# Editing a nanobody against ribosomal protein L17

The surface this nanobody covers has two parts: a loop near the start of the target's chain, and a neighbouring helical face that mixes basic and hydrophobic side chains. The target is 50S ribosomal protein L17 from an unclassified Candidatus Bipolaricaulota bacterium, and the sequence used may be a single domain of it. All structures and binding outcomes here were computed, and none was measured.

Target sequence: MDHKTKGWNLAKSSHQKQIVANLVKGLIKNGKVDTTVAKAKEASRFADRMVTLAKKGDESARRRSFSFLNDKEAVTTLFENLGERYEDRQGGYTRVLRLPPRKGDGAEMARLTFVENQ

Starting nanobody: QVQLVESGGGSVQAGGSLRLSCAASGQDLDFLIRGWFRQAPGKEREGVAALNVDDGGTYYADSVKGRFTVSLDNAKNTVYLQMNSLKPEDTALYYCAAVINVKRPKVEEKDIDYWGQGTQVTVSA

Residues are numbered sequentially along each chain, without an antibody numbering scheme. Each trial was built on and compared with the baseline, meaning the best design up to that point.

In the starting model, binder residues from the framework and all three binding loops (CDRs) surrounded the target's Trp8. On the helical face, the binder's CDR1, Asp54 and Asn101 met the target's Arg64.

## Trial 1: F31D, A50L, A97F

With F31D in CDR1, A50L in CDR2 and A97F in CDR3, computed binding went down. The variant had no reliable pose, so its contacts could not be read. Both binder alanines had rested against the target's Trp8, and Ala50 also against Leu10, so larger side chains may have crowded that spot. The binder's Phe31 had bonded to target Arg64 through its backbone, and its replacement could also have contributed.

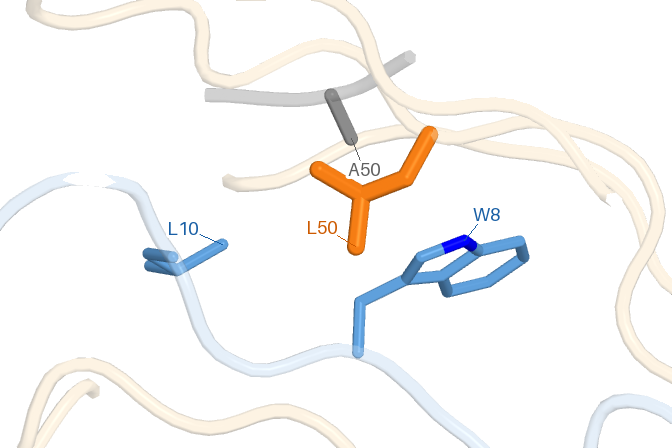
A50L beside the target's Trp8 and Leu10, with the old side chain in gray, the new one in orange and target residues in blue. Dashes in these pictures mark polar contacts in a single prediction; the text follows the consensus of the predictions, so the two can differ.

## Trial 2: K103D

The CDR3 edit K103D raised predicted affinity sharply. The binder's Lys103 had sat near the target's Arg63, positive against positive. Aspartate instead hydrogen-bonded to target Ser67 and lay against Phe68. The pose shifted too: CDR1 left the target's Arg64, binder Gln27 reached target Gln90, and binder Asp28 reached target Thr52 and Lys55. Relief of charge repulsion probably allowed this new fit, which became the baseline.

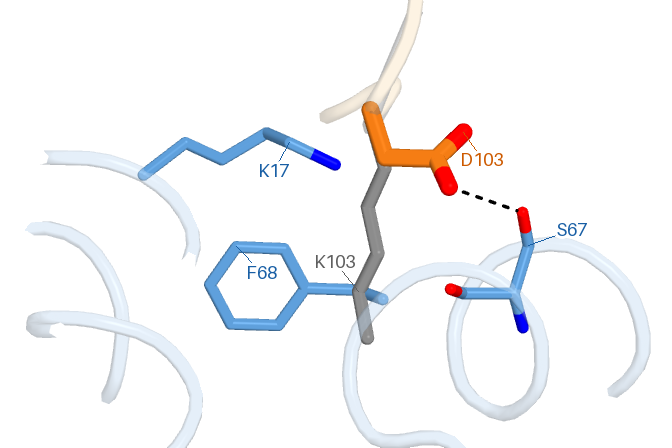
K103D with the target's Lys17, Ser67 and Phe68, the old binder laid onto the new pose.

## Trial 3: D103K, P105G, K106T

Combining D103K, P105G and K106T in CDR3 made a far poorer predicted binder. The restored lysine lost aspartate's contacts with the target's Ser67 and Phe68, and the pose shifted, returning CDR1 to target Arg64. Binder Gly105 kept the backbone bond to target Leu10, while position 106 remained peripheral. Given trial 2, the lysine was the likeliest cause.

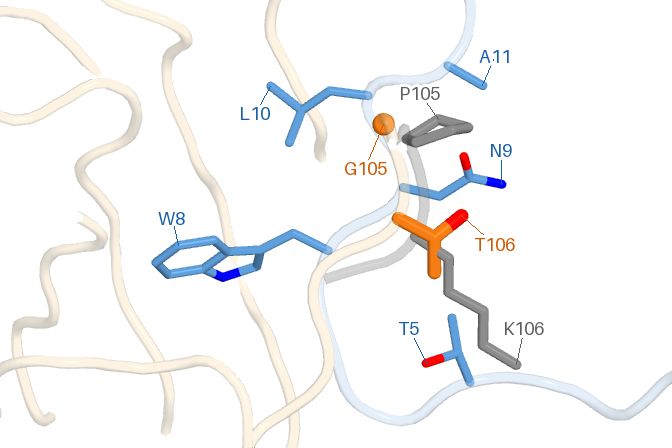
P105G and K106T near the target's Thr5 and Trp8 to Ala11, the old binder laid onto the new pose.

## Trial 4: Q27P, D28G, D54A

Q27P and D28G in CDR1, with D54A in CDR2, were predicted to impair binding severely. Proline still touched the target's Gln90. However, glycine lost Asp28's contacts with target Thr52, Lys55 and Tyr93, and alanine lost Asp54's salt bridges to target Arg45 and Arg49. Removing both acids from a basic surface plausibly explains the drop, though their shares are unknown.

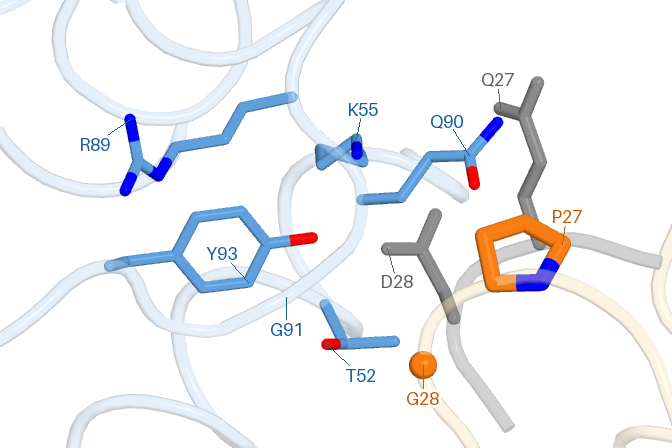
D28G and Q27P with the target's Thr52, Lys55, Arg89, Gln90, Gly91 and Tyr93.

## Trial 5: N101M, P105D, K106N

After the CDR3 edits N101M, P105D and K106N, computed binding went up. The binder's Asn101 had touched the target's Phe46 and Met50. Methionine, longer and nonpolar, also reached Leu53 and Phe68 and kept the backbone bond to Arg64. Binder Asp105 retained its backbone bond to target Leu10 and added contact with Lys12, while Asn106 stayed marginal.

Better hydrophobic packing and a less positive loop may both have helped, even as binder Asp103 lost target Ser67. All three edits entered the baseline.

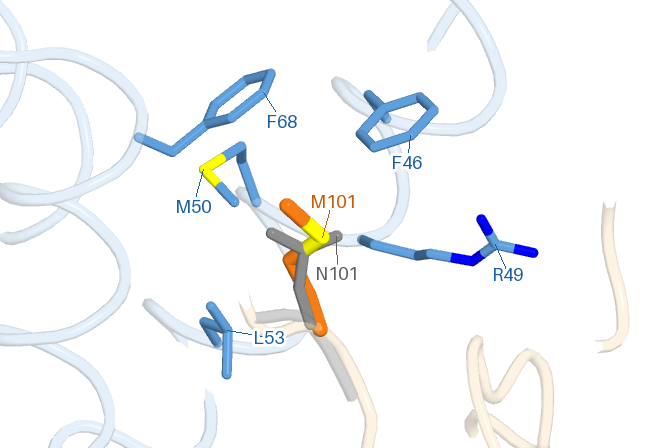
N101M among the target's Phe46, Arg49, Met50, Leu53 and Phe68.

## Trial 6: D30N

D30N in CDR1 left predicted affinity about level. The binder's aspartate had formed a salt bridge with the target's Arg49. Asparagine bonded to Arg49 through its backbone and also hydrogen-bonded to target Thr52, apparently an even trade. The baseline was kept.

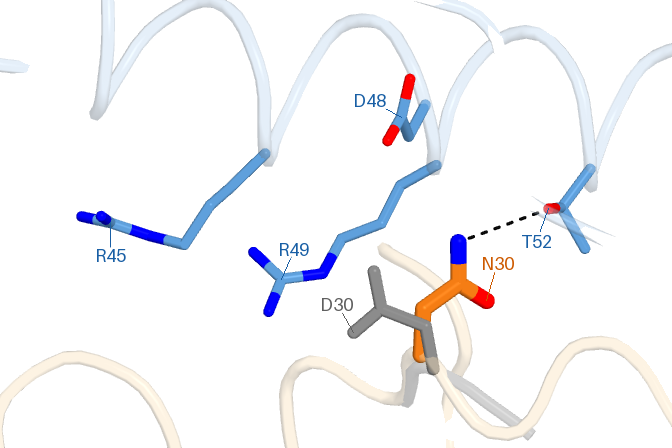
D30N with the target's Arg45, Asp48, Arg49 and Thr52.

## Trial 7: F31W, Y59I, A97V

F31W, Y59I and A97V, one in each CDR, sent computed binding steeply down. Tryptophan gained packing on the target's Asp48 and Arg49, where phenylalanine had only grazed Arg49. Isoleucine lost the tyrosine's contact with target Leu10. Valine still touched target Trp8, but binder Trp36 lost its backbone bond to that residue. A disturbed fit around the target's loop may have outweighed the added contacts.

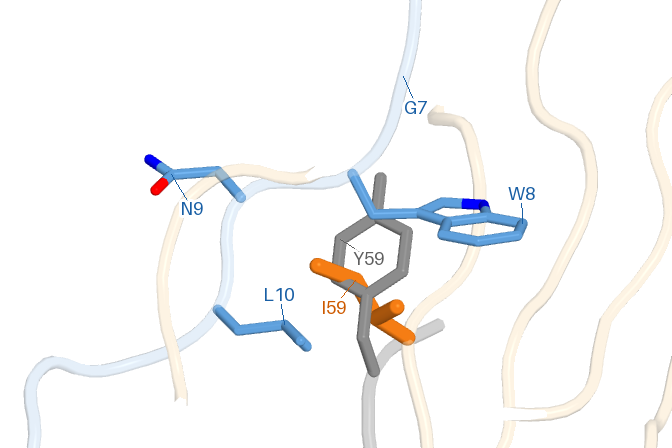
Y59I beside the target's Gly7, Trp8, Asn9 and Leu10.

## Trial 8: I100W

With I100W alone in CDR3, predicted affinity fell a long way. The binder's isoleucine had nestled against the target's Arg49, Thr52 and Leu53, whereas tryptophan kept only Thr52. Binder Val102 and Asp113 also lost packing on the helical face. The large ring probably could not fit where the compact, branched side chain had.

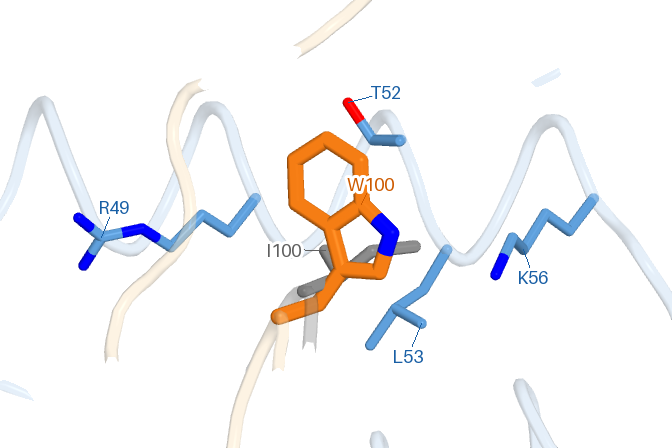
I100W with the target's Arg49, Thr52, Leu53 and Lys56.

## Trial 9: V102I

V102I in CDR3 made little difference to computed binding. Both side chains lay against the target's Arg64, so the extra carbon seemed to offer nothing there. The baseline kept valine.

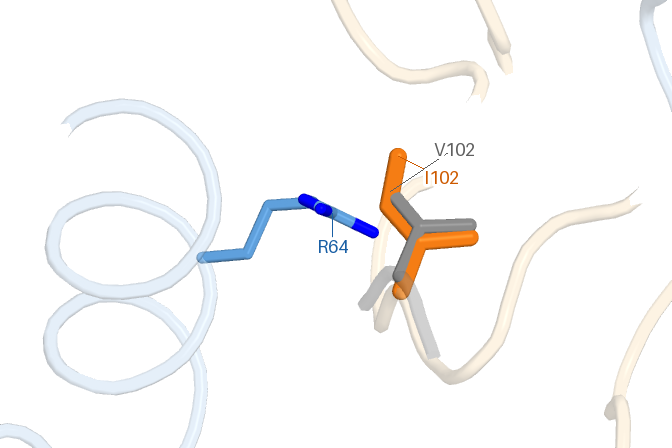
V102I against the target's Arg64.

## Trial 10: D28N, D55H, D113Y

The variant carrying D28N, D55H and D113Y was a much poorer predicted binder. Binder Asn28 kept the target's Thr52 and Tyr93 but lost the salt bridge to Lys55 and the bond to Gly91. Position 55 in the binder's CDR2 only brushed target Ser13 either way. In CDR3, Tyr113 packed on target Leu53, Lys56 and Arg64 but gave up aspartate's salt bridges to the latter two. Lost charge pairing was a likely cause.

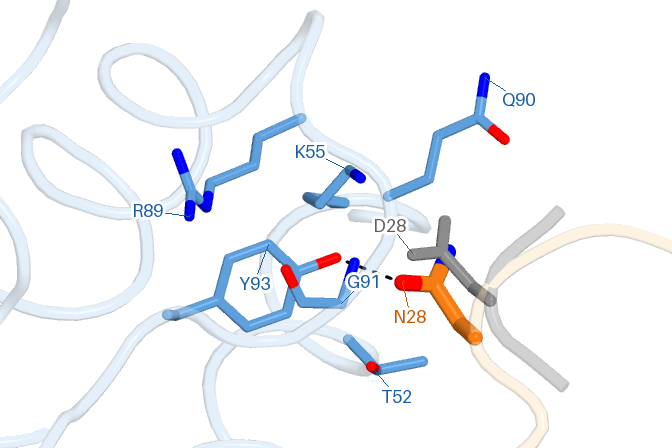
D28N with the target's Thr52, Lys55, Arg89, Gln90, Gly91 and Tyr93.

## Trial 11: D28S, R34D, D111T

D28S and R34D in CDR1, plus D111T in CDR3, lowered predicted affinity. Serine touched only the target's Gly91, giving up Thr52, Lys55 and Tyr93. Binder position 34 stayed at the fringe of target Trp8, and Thr111 lost most of aspartate's contact with target Arg64. The thinner contacts at binder positions 28 and 111 could each have mattered.

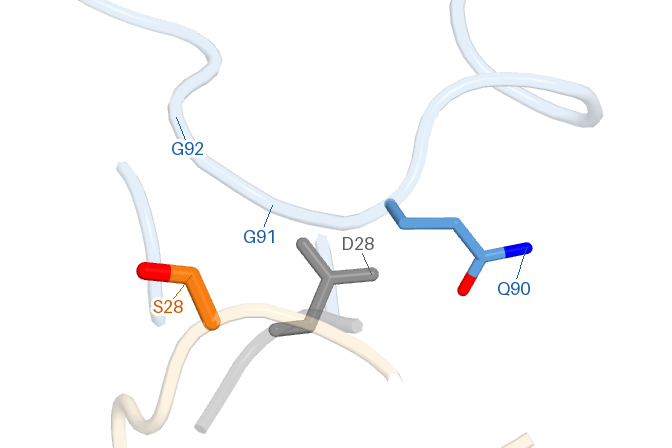
D28S near the target's Gln90, Gly91 and Gly92, the old binder laid onto the new pose.

## Trial 12: D30N, G57T, V102D

Together, D30N, G57T and V102D were predicted to improve binding. Binder Asn30 replaced a salt bridge with hydrogen bonds to the target's Arg49 and the backbone of Arg45. Thr57 in CDR2 only skimmed target Leu10 and Ala11. Asp102 packed on target Arg64 as valine had, now bringing an opposite charge, though no salt bridge appeared. Elsewhere, binder Ala49 gained a backbone bond to target Trp8, and binder Asp28 lost its bridge to target Lys55.

D30N alone had been neutral, so the gain presumably needed one or both of the other edits. All three joined the baseline.

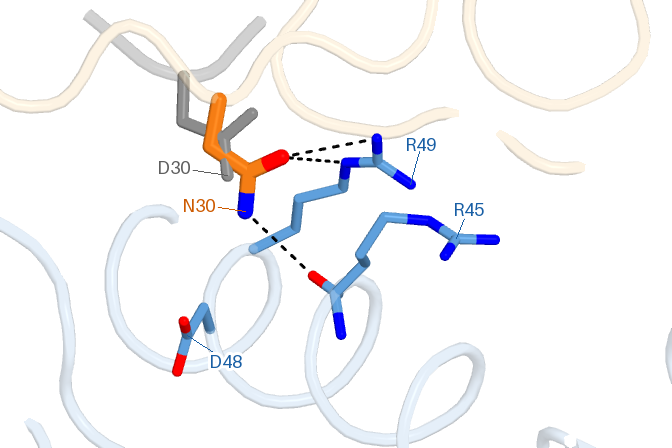
D30N beside the target's Arg45, Asp48 and Arg49.

## Trial 13: D28N, D103N, N106T

With D28N, D103N and N106T, computed binding held roughly steady, and the baseline stood. Binder Asn28 kept its hydrogen bond to target Thr52 but lost Tyr93. Asn103 kept target Phe68 but lost Lys17 and Ser67, and Thr106 remained peripheral. Neither aspartate had a salt bridge in this baseline, which may explain the tolerance. At binder position 103, avoiding a positive charge seemed more important than carrying a negative one.

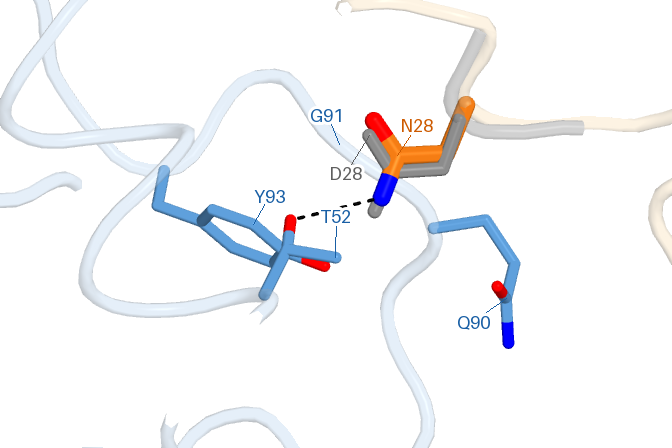
D28N with the target's Thr52, Gln90, Gly91 and Tyr93.

## Trial 14: N30D, M101Q, D111L

N30D, M101Q and D111L caused a large fall in predicted affinity. No trustworthy pose emerged, leaving only the old contacts as clues. Glutamine put a polar amide where binder Met101 had filled a largely hydrophobic patch. Leucine could not reproduce binder Asp111's hydrogen bond to target Ser60 or salt bridge to Arg63. Either seemed a likelier cause than N30D, given trial 6.

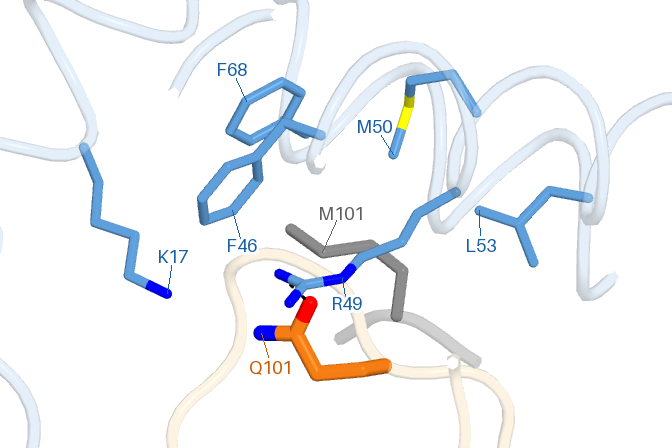
M101Q with the target's Lys17, Phe46, Arg49, Met50, Leu53 and Phe68.

## Trial 15: T57S

T57S in CDR2 gave an essentially equal predicted binder. Serine, like threonine, made only glancing contact with the target's Leu10 and Ala11, suggesting that the methyl group added little. Threonine stayed in the baseline.

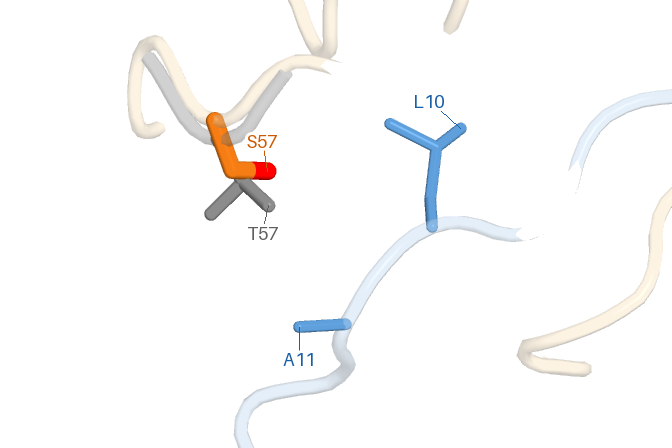
T57S near the target's Leu10 and Ala11.

## Trial 16: Y59F, I112L, D113Y

When Y59F, I112L and D113Y were combined, computed binding went down heavily. The model could not place this variant with confidence. The first two edits were chemically modest, but both altered binder residues lying on the target's Trp8. The third again removed the acid paired with target Lys56 and Arg64, making it a suspect without isolating it.

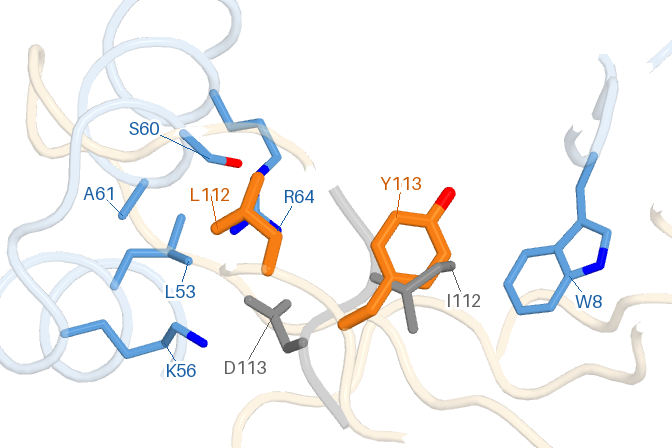
D113Y and I112L with the target's Trp8, Leu53, Lys56, Ser60, Ala61 and Arg64, the variant laid onto the earlier design's pose.

## Trial 17: I33P

I33P in CDR1 was predicted to impair binding greatly. The binder's isoleucine had packed on the target's Trp8 and Leu10, while proline scarcely reached Trp8. Binder Ala49 also lost its backbone bond to that tryptophan. Proline probably removed hydrophobic cover and may have distorted the local backbone.

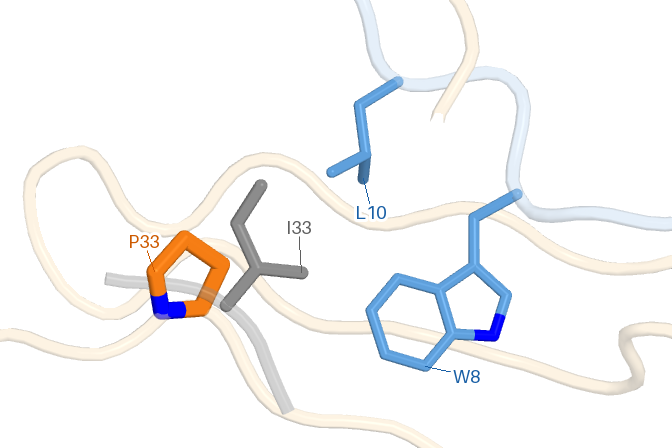
I33P beside the target's Trp8 and Leu10.

## Trial 18: D113W

On its own, D113W in CDR3 made predicted affinity fall sharply. Tryptophan spread across the target's Leu53, Lys56, Ala61 and Arg64, but the salt bridges to Lys56 and Arg64 disappeared. Together with the D113Y variants, this suggested that aromatic packing could not replace the charge pairing here.

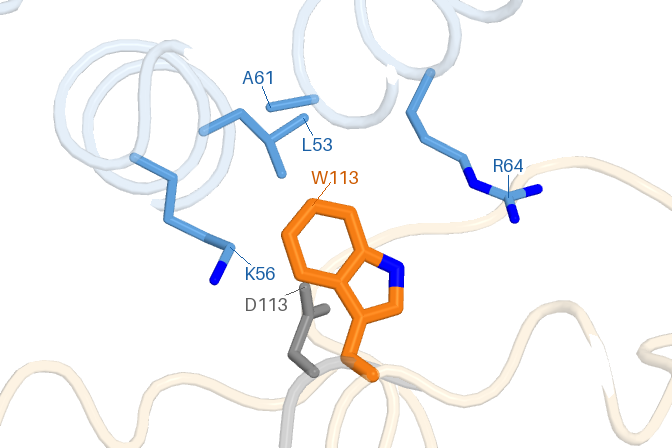
D113W with the target's Leu53, Lys56, Ala61 and Arg64.

## The resulting design

The best design came from trial 12 and carried D30N, G57T, N101M, V102D, K103D, P105D and K106N. It was a far better predicted binder than the start, with a confidently modelled interface.

Final nanobody: QVQLVESGGGSVQAGGSLRLSCAASGQDLNFLIRGWFRQAPGKEREGVAALNVDDGTTYYADSVKGRFTVSLDNAKNTVYLQMNSLKPEDTALYYCAAVIMDDRDNVEEKDIDYWGQGTQVTVSA

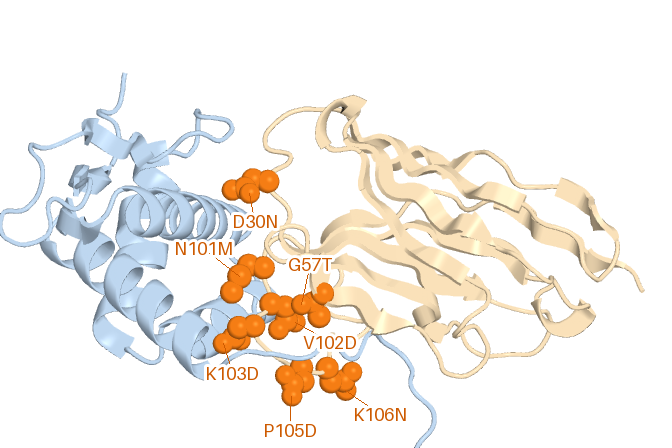
The whole final complex, with the target in pale blue, the binder in pale orange and side chains that differ from the start as orange spheres.

## What this target wants from a binder

Around the target's Trp8 and Leu10, the predictions favored keeping the original close fit of binder Ile33, Phe37, Ala50, Tyr59, Ala97, Val107 and Ile112, with backbone bonds holding the target's loop. Proline at 33 was costly, and variants enlarging either alanine fared poorly, though always alongside other edits.

On the helical face, they favored a compact hydrophobic residue at binder position 100, and a design with flexible, nonpolar Met101 reaching the target's Phe46, Met50, Leu53 and Phe68. The surrounding basic residues suited acids: binder Asp113 for target Lys56 and Arg64, and probably Asp54 for Arg45 and Arg49 and Asp111 for Arg63. Aspartate or asparagine could serve at binder positions 28, 30 and 103, depending on context, while 57 and 102 tolerated conservative swaps.

The clearest things to avoid for predicted binding were lysine at binder position 103 and bulky aromatics at 100 or 113, even where a ring touched more of the target.